The site on this DUF4390 domain-containing protein, from an Acidobacteriota bacterium, posed a problem of mixed chemistry. Its strands and loops presented greasy side chains alongside polar amides and arginines, so a helical binder had to cover the former without leaving the latter short of partners.

Target sequence: MRLTPAILFLWAQAALAADPQIEHLTAIASNSHISVHFSLAHAFDREEILQGLQSGVPTGFTYVVEISRDRPSWFDEGISRSRIEVIATFNSVTREYLLNYRRDRRLVRSETISDVVQLQQRMTTIDEPDLFDVGNRPPYKLRVRAKADLTRGWLLYFIPWEISTRWRSVRVQPTETKP

Starting binder, a 68-residue minibinder: NIEELKKQINELFDEYEKIAKEYIEKEEKSDDDDDDEEELEELMERLEQIGYEISQAAQQYYEEQQQQ

Computed backbone of the complex, before any changes:
Amino acid sequence: MRLTPAILFLWAQAALAADPQIEHLTAIASNSHISVHFSLAHAFDREEILQGLQSGVPTGFTYVVEISRDRPSWFDEGISRSRIEVIATFNSVTREYLLNYRRDRRLVRSETISDVVQLQQRMTTIDEPDLFDVGNRPPYKLRVRAKADLTRGWLLYFIPWEISTRWRSVRVQPTETKP
Amino acid sequence: NIEELKKQINELFDEYEKIAKEYIEKEEKSDDDDDDEEELEELMERLEQIGYEISQAAQQYYEEQQQQ
Repeated sequence: MRLTPAILFLWAQAALAADPQIEHLTAIASNSHISVHFSLAHAFDREEILQGLQSGVPTGFTYVVEISRDRPSWFDEGISRSRIEVIATFNSVTREYLLNYRRDRRLVRSETISDVVQLQQRMTTIDEPDLFDVGNRPPYKLRVRAKADLTRGWLLYFIPWEISTRWRSVRVQPTETKP
Repeated sequence: NIEELKKQINELFDEYEKIAKEYIEKEEKSDDDDDDEEELEELMERLEQIGYEISQAAQQYYEEQQQQ
């Protein structure tokens, strides 16, 4: 029987070939705002991205998050969009990473990180309380979708061939208001 | 030449961090969008320019290490 080695080989190759994906996307309505959380899986499985982090050129991700009204037709009504840029620049003199977190062109956070594992986690975990203001809209029939783009400024310098993940989408969940 | 690039890179990072701190502190205290928004835009333009200069210096540093 020769099936066992082939089965193990195929499993191992599938695991090594995983593409970056948005995971654990949640969207929760509270008052008139929508909080959004997600992570980017497999973001650093490619050696080129790891090498980009050490190049001294800005390297990272742009996350696009959109909220829309879920309609039964082929058309969803777009309401709002937010762009989150998480960009690291390696300082070859100090051997530290400058991590910039921007939301909608505003610098929200700028910090220096020495530990590359901590850096990678900070770059791939997004927690945005009150990301969208939806006013008086009821939270049912609202959907949030997100994708990651590896490219905005980064691929123009290094890698023009991997540009985005697939979109992931969830319905907005109401906050439990009845405890 | 390489040593001058290292000095330039480190000075650019120091300036970036200083201006980034100023931006974030001003953004946190801002409750009016008129004069504060203009100052924030100016700080952001400076941050973008310094970021560009860092990228250029880092590329030159990499190239110099390949040649000597």

All structures and outcomes here are computed predictions, untested by experiment.

In the starting model, the binder's first helix ran across the strands, with Phe13 on the target's Thr89, Phe90, Asn91 and Leu98, and Ile24 on its Leu107 through Ser110. Binder glutamates paired with the target's Arg102 and Arg106. Each design was made from the best so far, the template, and compared with it.

For the first design, E48N, predicted affinity was flat. Glu48, on the second helix, had formed a salt bridge with the target's Arg102, and asparagine offered a hydrogen bond instead, apparently a fair exchange. The template stayed as it was.

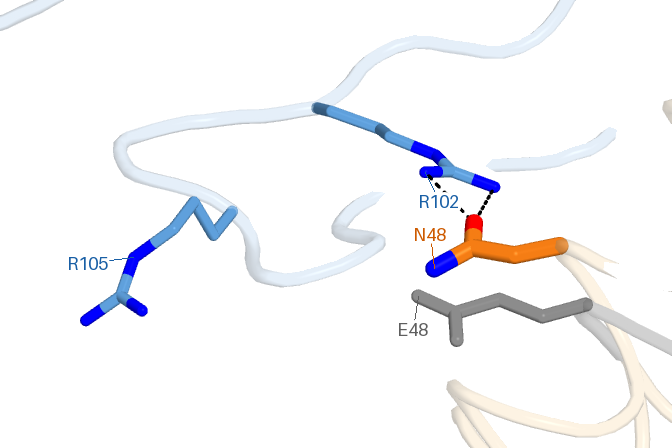
E48N beside the target's Arg102 and Arg105, with the old side chain gray, the new one orange and target residues blue. Here and below, any dashes link polar atoms that lie close in one sampled model; a bond that most other predictions lack is treated as absent in the text.

Were the binder to take on A58G, the model indicated, binding would improve. Ala58, on the second helix, had rested against the target's Gly56, whereas glycine made no lasting contact. Elsewhere, the binder's Ile9 gained the target's Val93, and its Phe13 lost Phe90. Removing the methyl may have let the helices settle differently, and A58G entered the template.

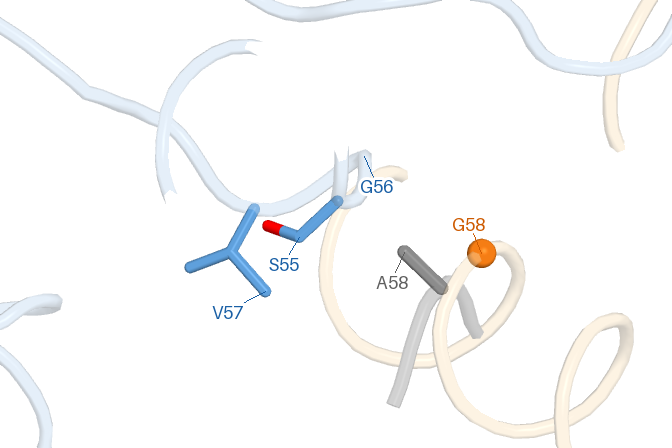
A58G with the target's Ser55, Gly56 and Val57.

Predicted binding by the E27D/Y62E design resembled the template's. The shorter Asp27 still formed the salt bridge to the target's Arg106, while Glu62 only grazed the target's Ser92, replacing a tyrosine with no stable contact. Neither was kept.

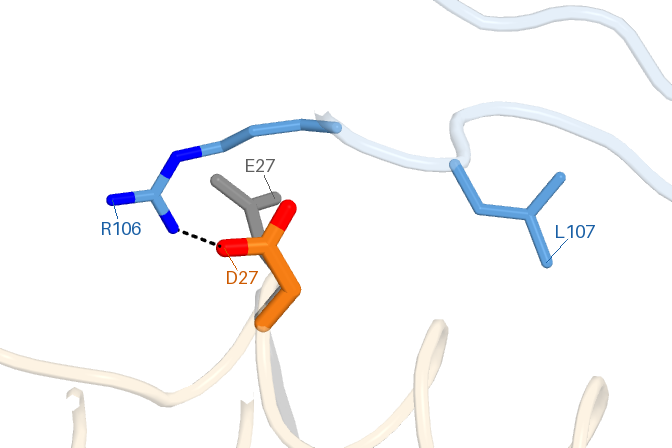
E27D with the target's Arg106 and Leu107.

When K7A/Y52I was introduced, modelled binding held steady. Position 7 stayed clear of the target, and position 52 traded a glancing touch on the target's Trp154 for one on Tyr157. Both seemed peripheral, and the template stood.

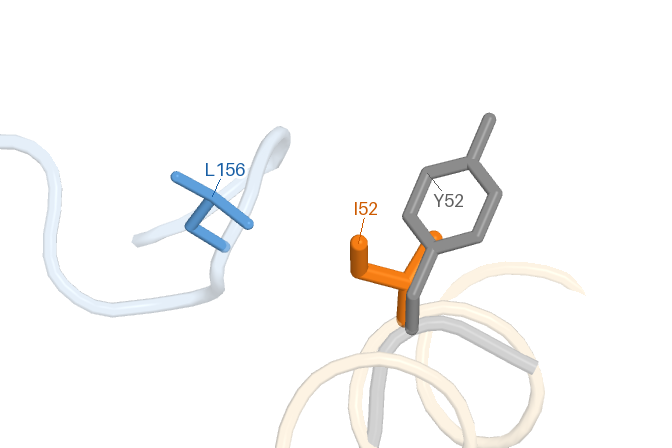
Y52I near the target's Leu156.

Y16Q/I24L/S55F severely compromised predicted affinity. On the first helix, Gln16 still met the target's Leu98 but lost the tyrosine's packing and hydrogen bond with Asn100. Leu24 kept the isoleucine's partners, and Phe55, on the second helix, added the target's Val57 to the serine's contact with Pro58. Despite some new contacts along the first helix, the set was dropped, with no single substitution clearly responsible.

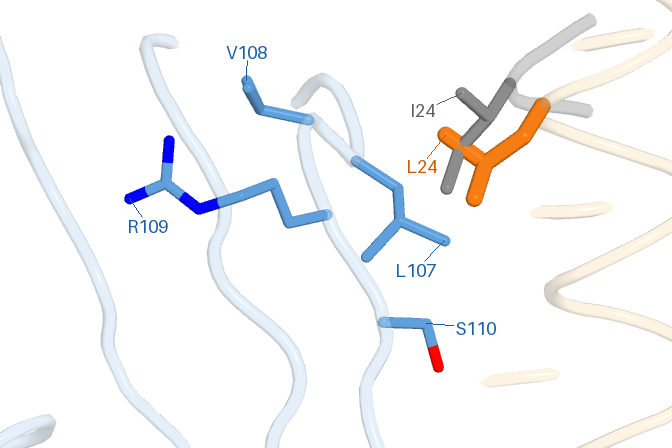
I24L against the target's Leu107, Val108, Arg109 and Ser110.

For S55Y alone, predicted affinity went down. The ring kept the serine's contact with the target's Pro58 and reached Tyr157 and Phe158 as well. That looked like reasonable aromatic packing, so the contacts did not explain the loss. Ser55 stayed.

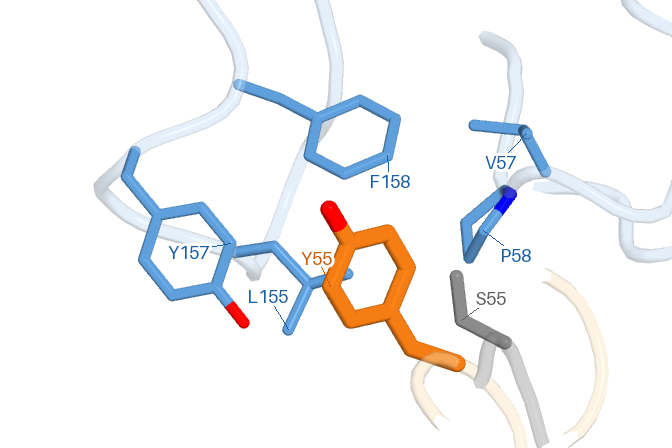
S55Y among the target's Val57, Pro58, Leu155, Tyr157 and Phe158.

With E48Q, the expected result was a large loss of binding. The charge that had paired with the target's Arg102 was gone, and the binder could no longer be placed reliably. Yet neutral asparagine had been tolerated in the starting design, so charge alone was an insufficient explanation. Glu48 remained.

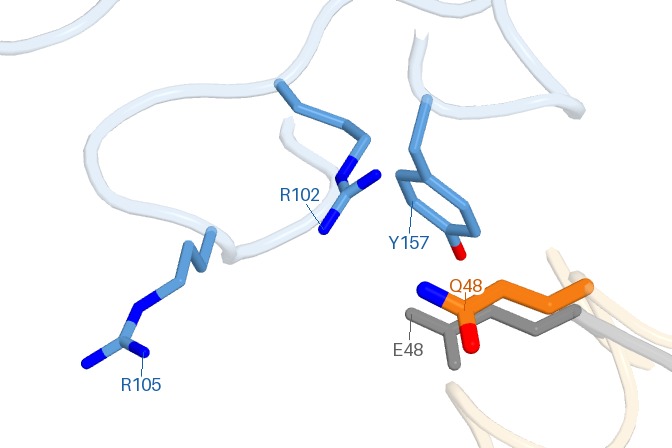
E48Q with the target's Arg102, Arg105 and Tyr157.

The E48D design roughly matched the template in computed binding and did not replace it. Aspartate preserved the salt bridge to the target's Arg102, and the binder's Met44 gained packing against Arg106 and Leu107. The position seemed to accept either acid or a short amide.

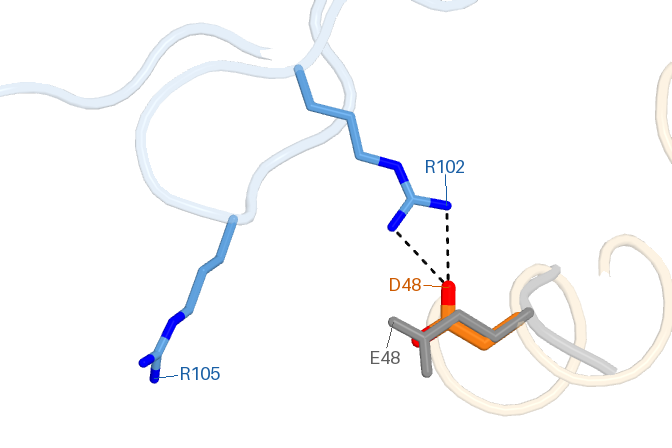
E48D beside the target's Arg102 and Arg105.

On introducing F13A/E48Y/Y52L, predicted binding declined steeply, and no dependable complex emerged. The design removed the ring lying on the target's Thr89, Asn91 and Leu98, replaced Arg102's acidic partner with an aromatic, and altered a marginal contact with Trp154. Either of the first two could plausibly have done the damage, and all were discarded.

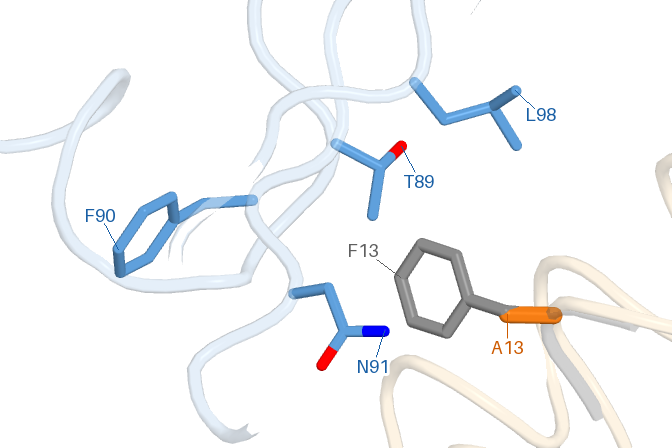
F13A laid onto the earlier design's pose, with the target's Thr89, Phe90, Asn91 and Leu98.

A20G/E48F cut predicted affinity sharply, leaving the binding mode uncertain. Ala20 had only brushed the target's Leu107 and Ser110, but glycine can loosen a helix, and Phe48 could offer Arg102 neither a salt bridge nor a conventional hydrogen bond. Their effects could not be separated, and neither was retained.

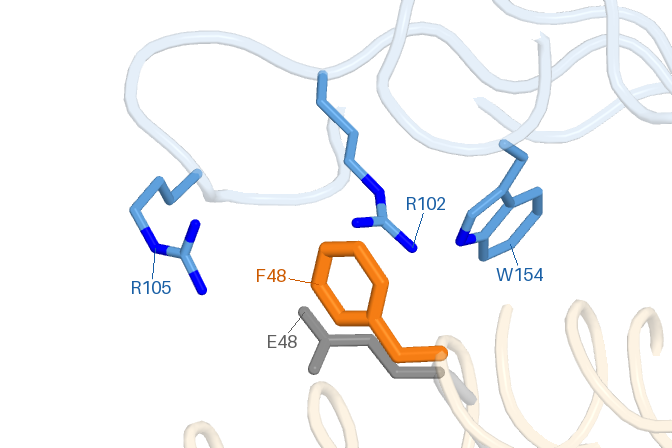
E48F laid onto the earlier design's pose, with the target's Arg102, Arg105 and Trp154.

For I24M/L47A, computed affinity was far down, with no trustworthy placement of the binder. Ile24 had covered the target's Leu107, Val108 and Arg109, while Leu47, on the second helix, had just skimmed Leu107. Flexible methionine may have fitted the strand poorly, or alanine may have weakened packing between the helices. The template kept both original residues.

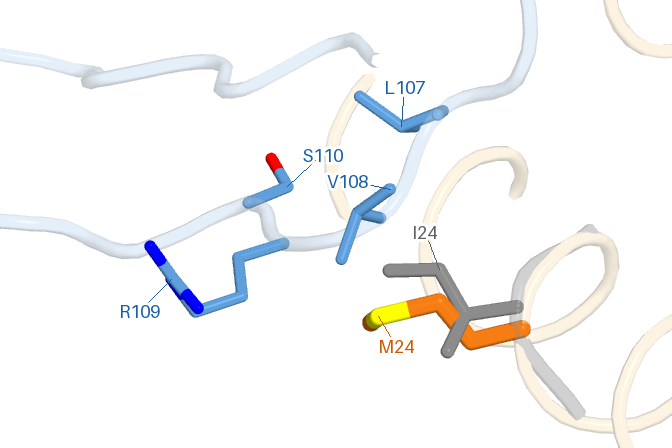
I24M laid onto the earlier design's pose, with the target's Leu107 through Ser110.

Giving the binder I24T/E37A led to a heavy predicted loss of binding. The binder adopted another pose, in which the smaller, polar Thr24 had left its strand and only grazed the target's Trp154, and Ala37 lacked the glutamate's salt bridge to Arg106. Losing neighbouring anchors together probably released this end of the interface, and the design was set aside.

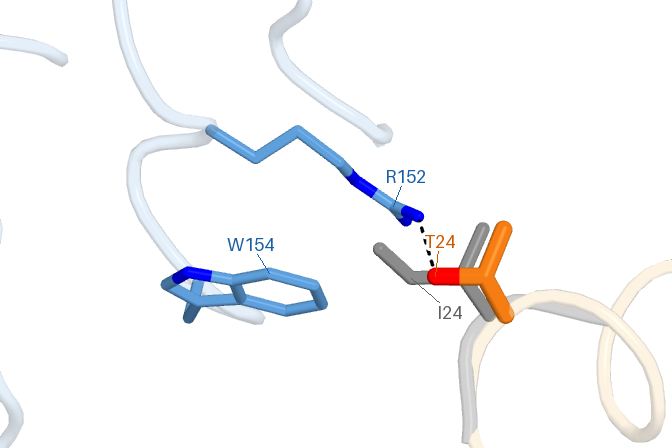
I24T with the old binder laid onto the new pose, near the target's Arg152 and Trp154.

Modelled binding by E17K/I24L/E27D was comparable to the template's. On the first helix, Lys17 gave up the glutamate's hydrogen bond to the target's Thr112 and lay loosely near Glu96, Leu98 and Thr112. Leu24 held the same strand and Asp27 kept its bridge to Arg106. The template stood, but leucine now looked an unlikely sole cause of the Y16Q/I24L/S55F loss.

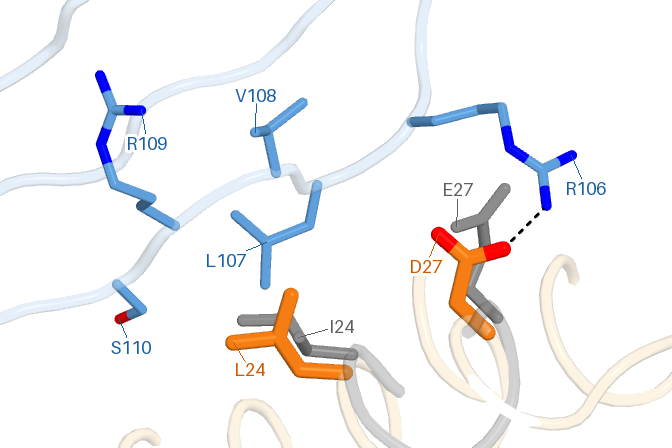
I24L and E27D along the target's Arg106 through Ser110.

With F13M/M44Q/Y52R in place, predicted binding declined and the binder shifted position. Met13 left the phenylalanine's patch for the target's Ile87, Asn100, Arg102 and Trp154. Gln44 met Tyr157 instead of lying near Arg102, Arg105 and Leu107, and Arg52 lost the tyrosine's faint hold on Trp154. The flat ring at 13 may have helped fix the register, though this discarded design did not isolate it.

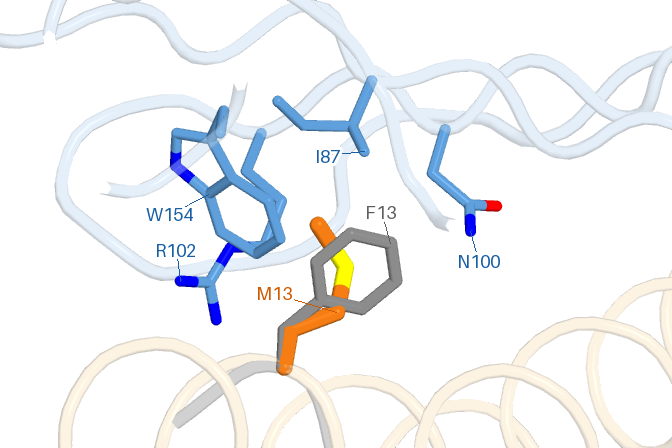
F13M with the old binder laid onto the new pose, among the target's Ile87, Asn100, Arg102 and Trp154.

E17K/E27D/E48N boosted predicted affinity. Lys17 again traded the hydrogen bond to the target's Thr112 for a loose approach to Glu96, Leu98 and Thr112, Asp27 bridged to Arg106, and Asn48 hydrogen-bonded to Arg102 in place of the salt bridge. Each had appeared in a neutral design, so none could take the credit. A lysine near the target's Glu96 might have been electrostatically helpful, but the contacts gave no clear explanation. All three joined A58G in the template.

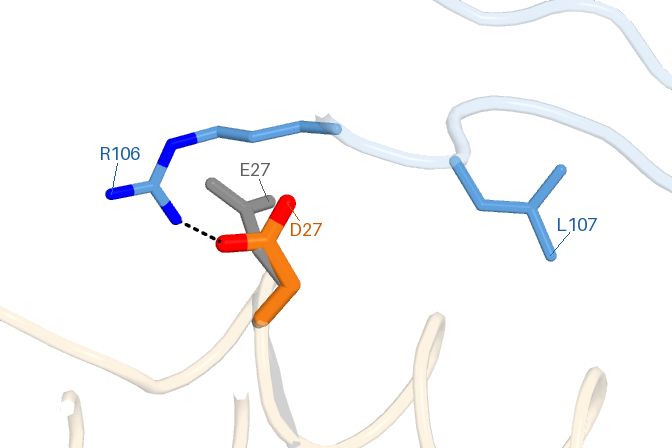
E27D beside the target's Arg106 and Leu107.

For Y16A/S55Y, predicted affinity went up. Ala16 surrendered the tyrosine's hydrogen bonds to the target's Asn100 and Arg102, keeping only a light touch on Leu98. Tyr55 lay on the target's Val57 and Pro58, rather than reaching Tyr157 and Phe158 as before. The binder's Ile9 also gained Asn91, and its Phe13 gained Glu96 and Tyr97. Since S55Y alone had hurt an earlier template, its effect seemed to depend on context, perhaps on a smaller residue at 16 letting the binder reseat. Both substitutions were carried forward.

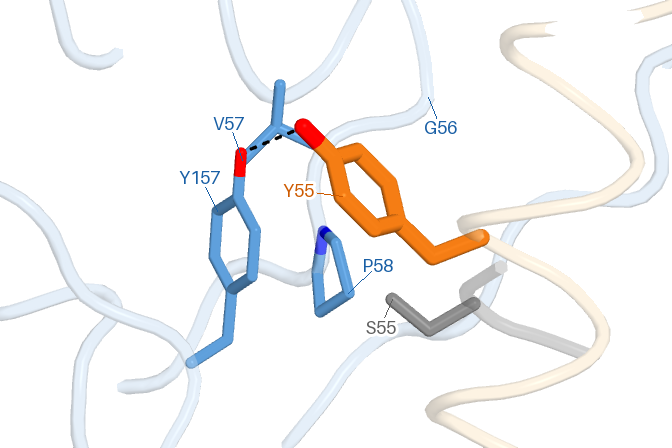
S55Y with the target's Gly56, Val57, Pro58 and Tyr157.

Were that template to take on A16P, the prediction was a large loss of binding. Alanine had scarcely reached the target's Leu98, yet with proline no credible complex formed. Proline lacks a backbone amide hydrogen and probably disrupted the first helix, so Ala16 stayed.

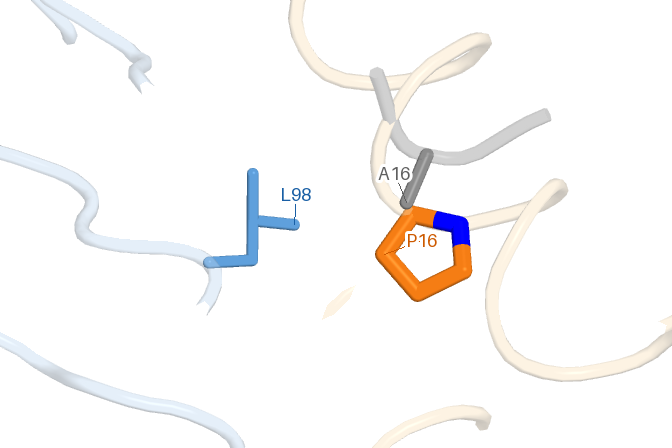
A16P near the target's Leu98.

The best design overall was thus Y16A/E17K/E27D/E48N/S55Y/A58G, with a confidently modelled interface and predicted binding far better than the start's.

Final binder: NIEELKKQINELFDEAKKIAKEYIEKDEKSDDDDDDEEELEELMERLNQIGYEIYQAGQQYYEEQQQQ

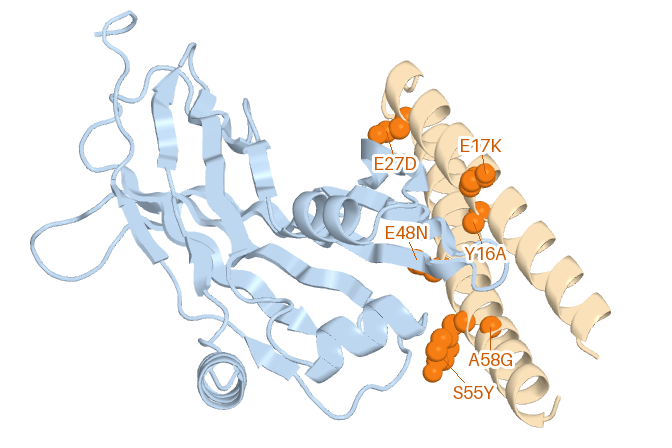
The whole final complex, with the target pale blue, the binder pale orange and side chains that differ from the start as orange spheres.

The predictions favored an intact first helix with hydrophobic anchors: Ile9 by the target's Val93, Phe13 over its Asn91 and Glu96 through Leu98, and isoleucine, or perhaps leucine, at 24 against its Leu107 through Arg109. They favored acids at binder positions 27 and 37 for the target's Arg106, and asparagine or an acid at 48 for its Arg102. Near the target's loop from Gly56 to Pro58, they preferred glycine at binder position 58, and tyrosine at 55 only alongside Ala16 and the other retained substitutions. Proline at 16 and glutamine at 48 were the clearest things to avoid. Aromatics at 48, alanine or methionine at 13, and methionine or threonine at 24 also fared poorly, though only ever in combination with other changes.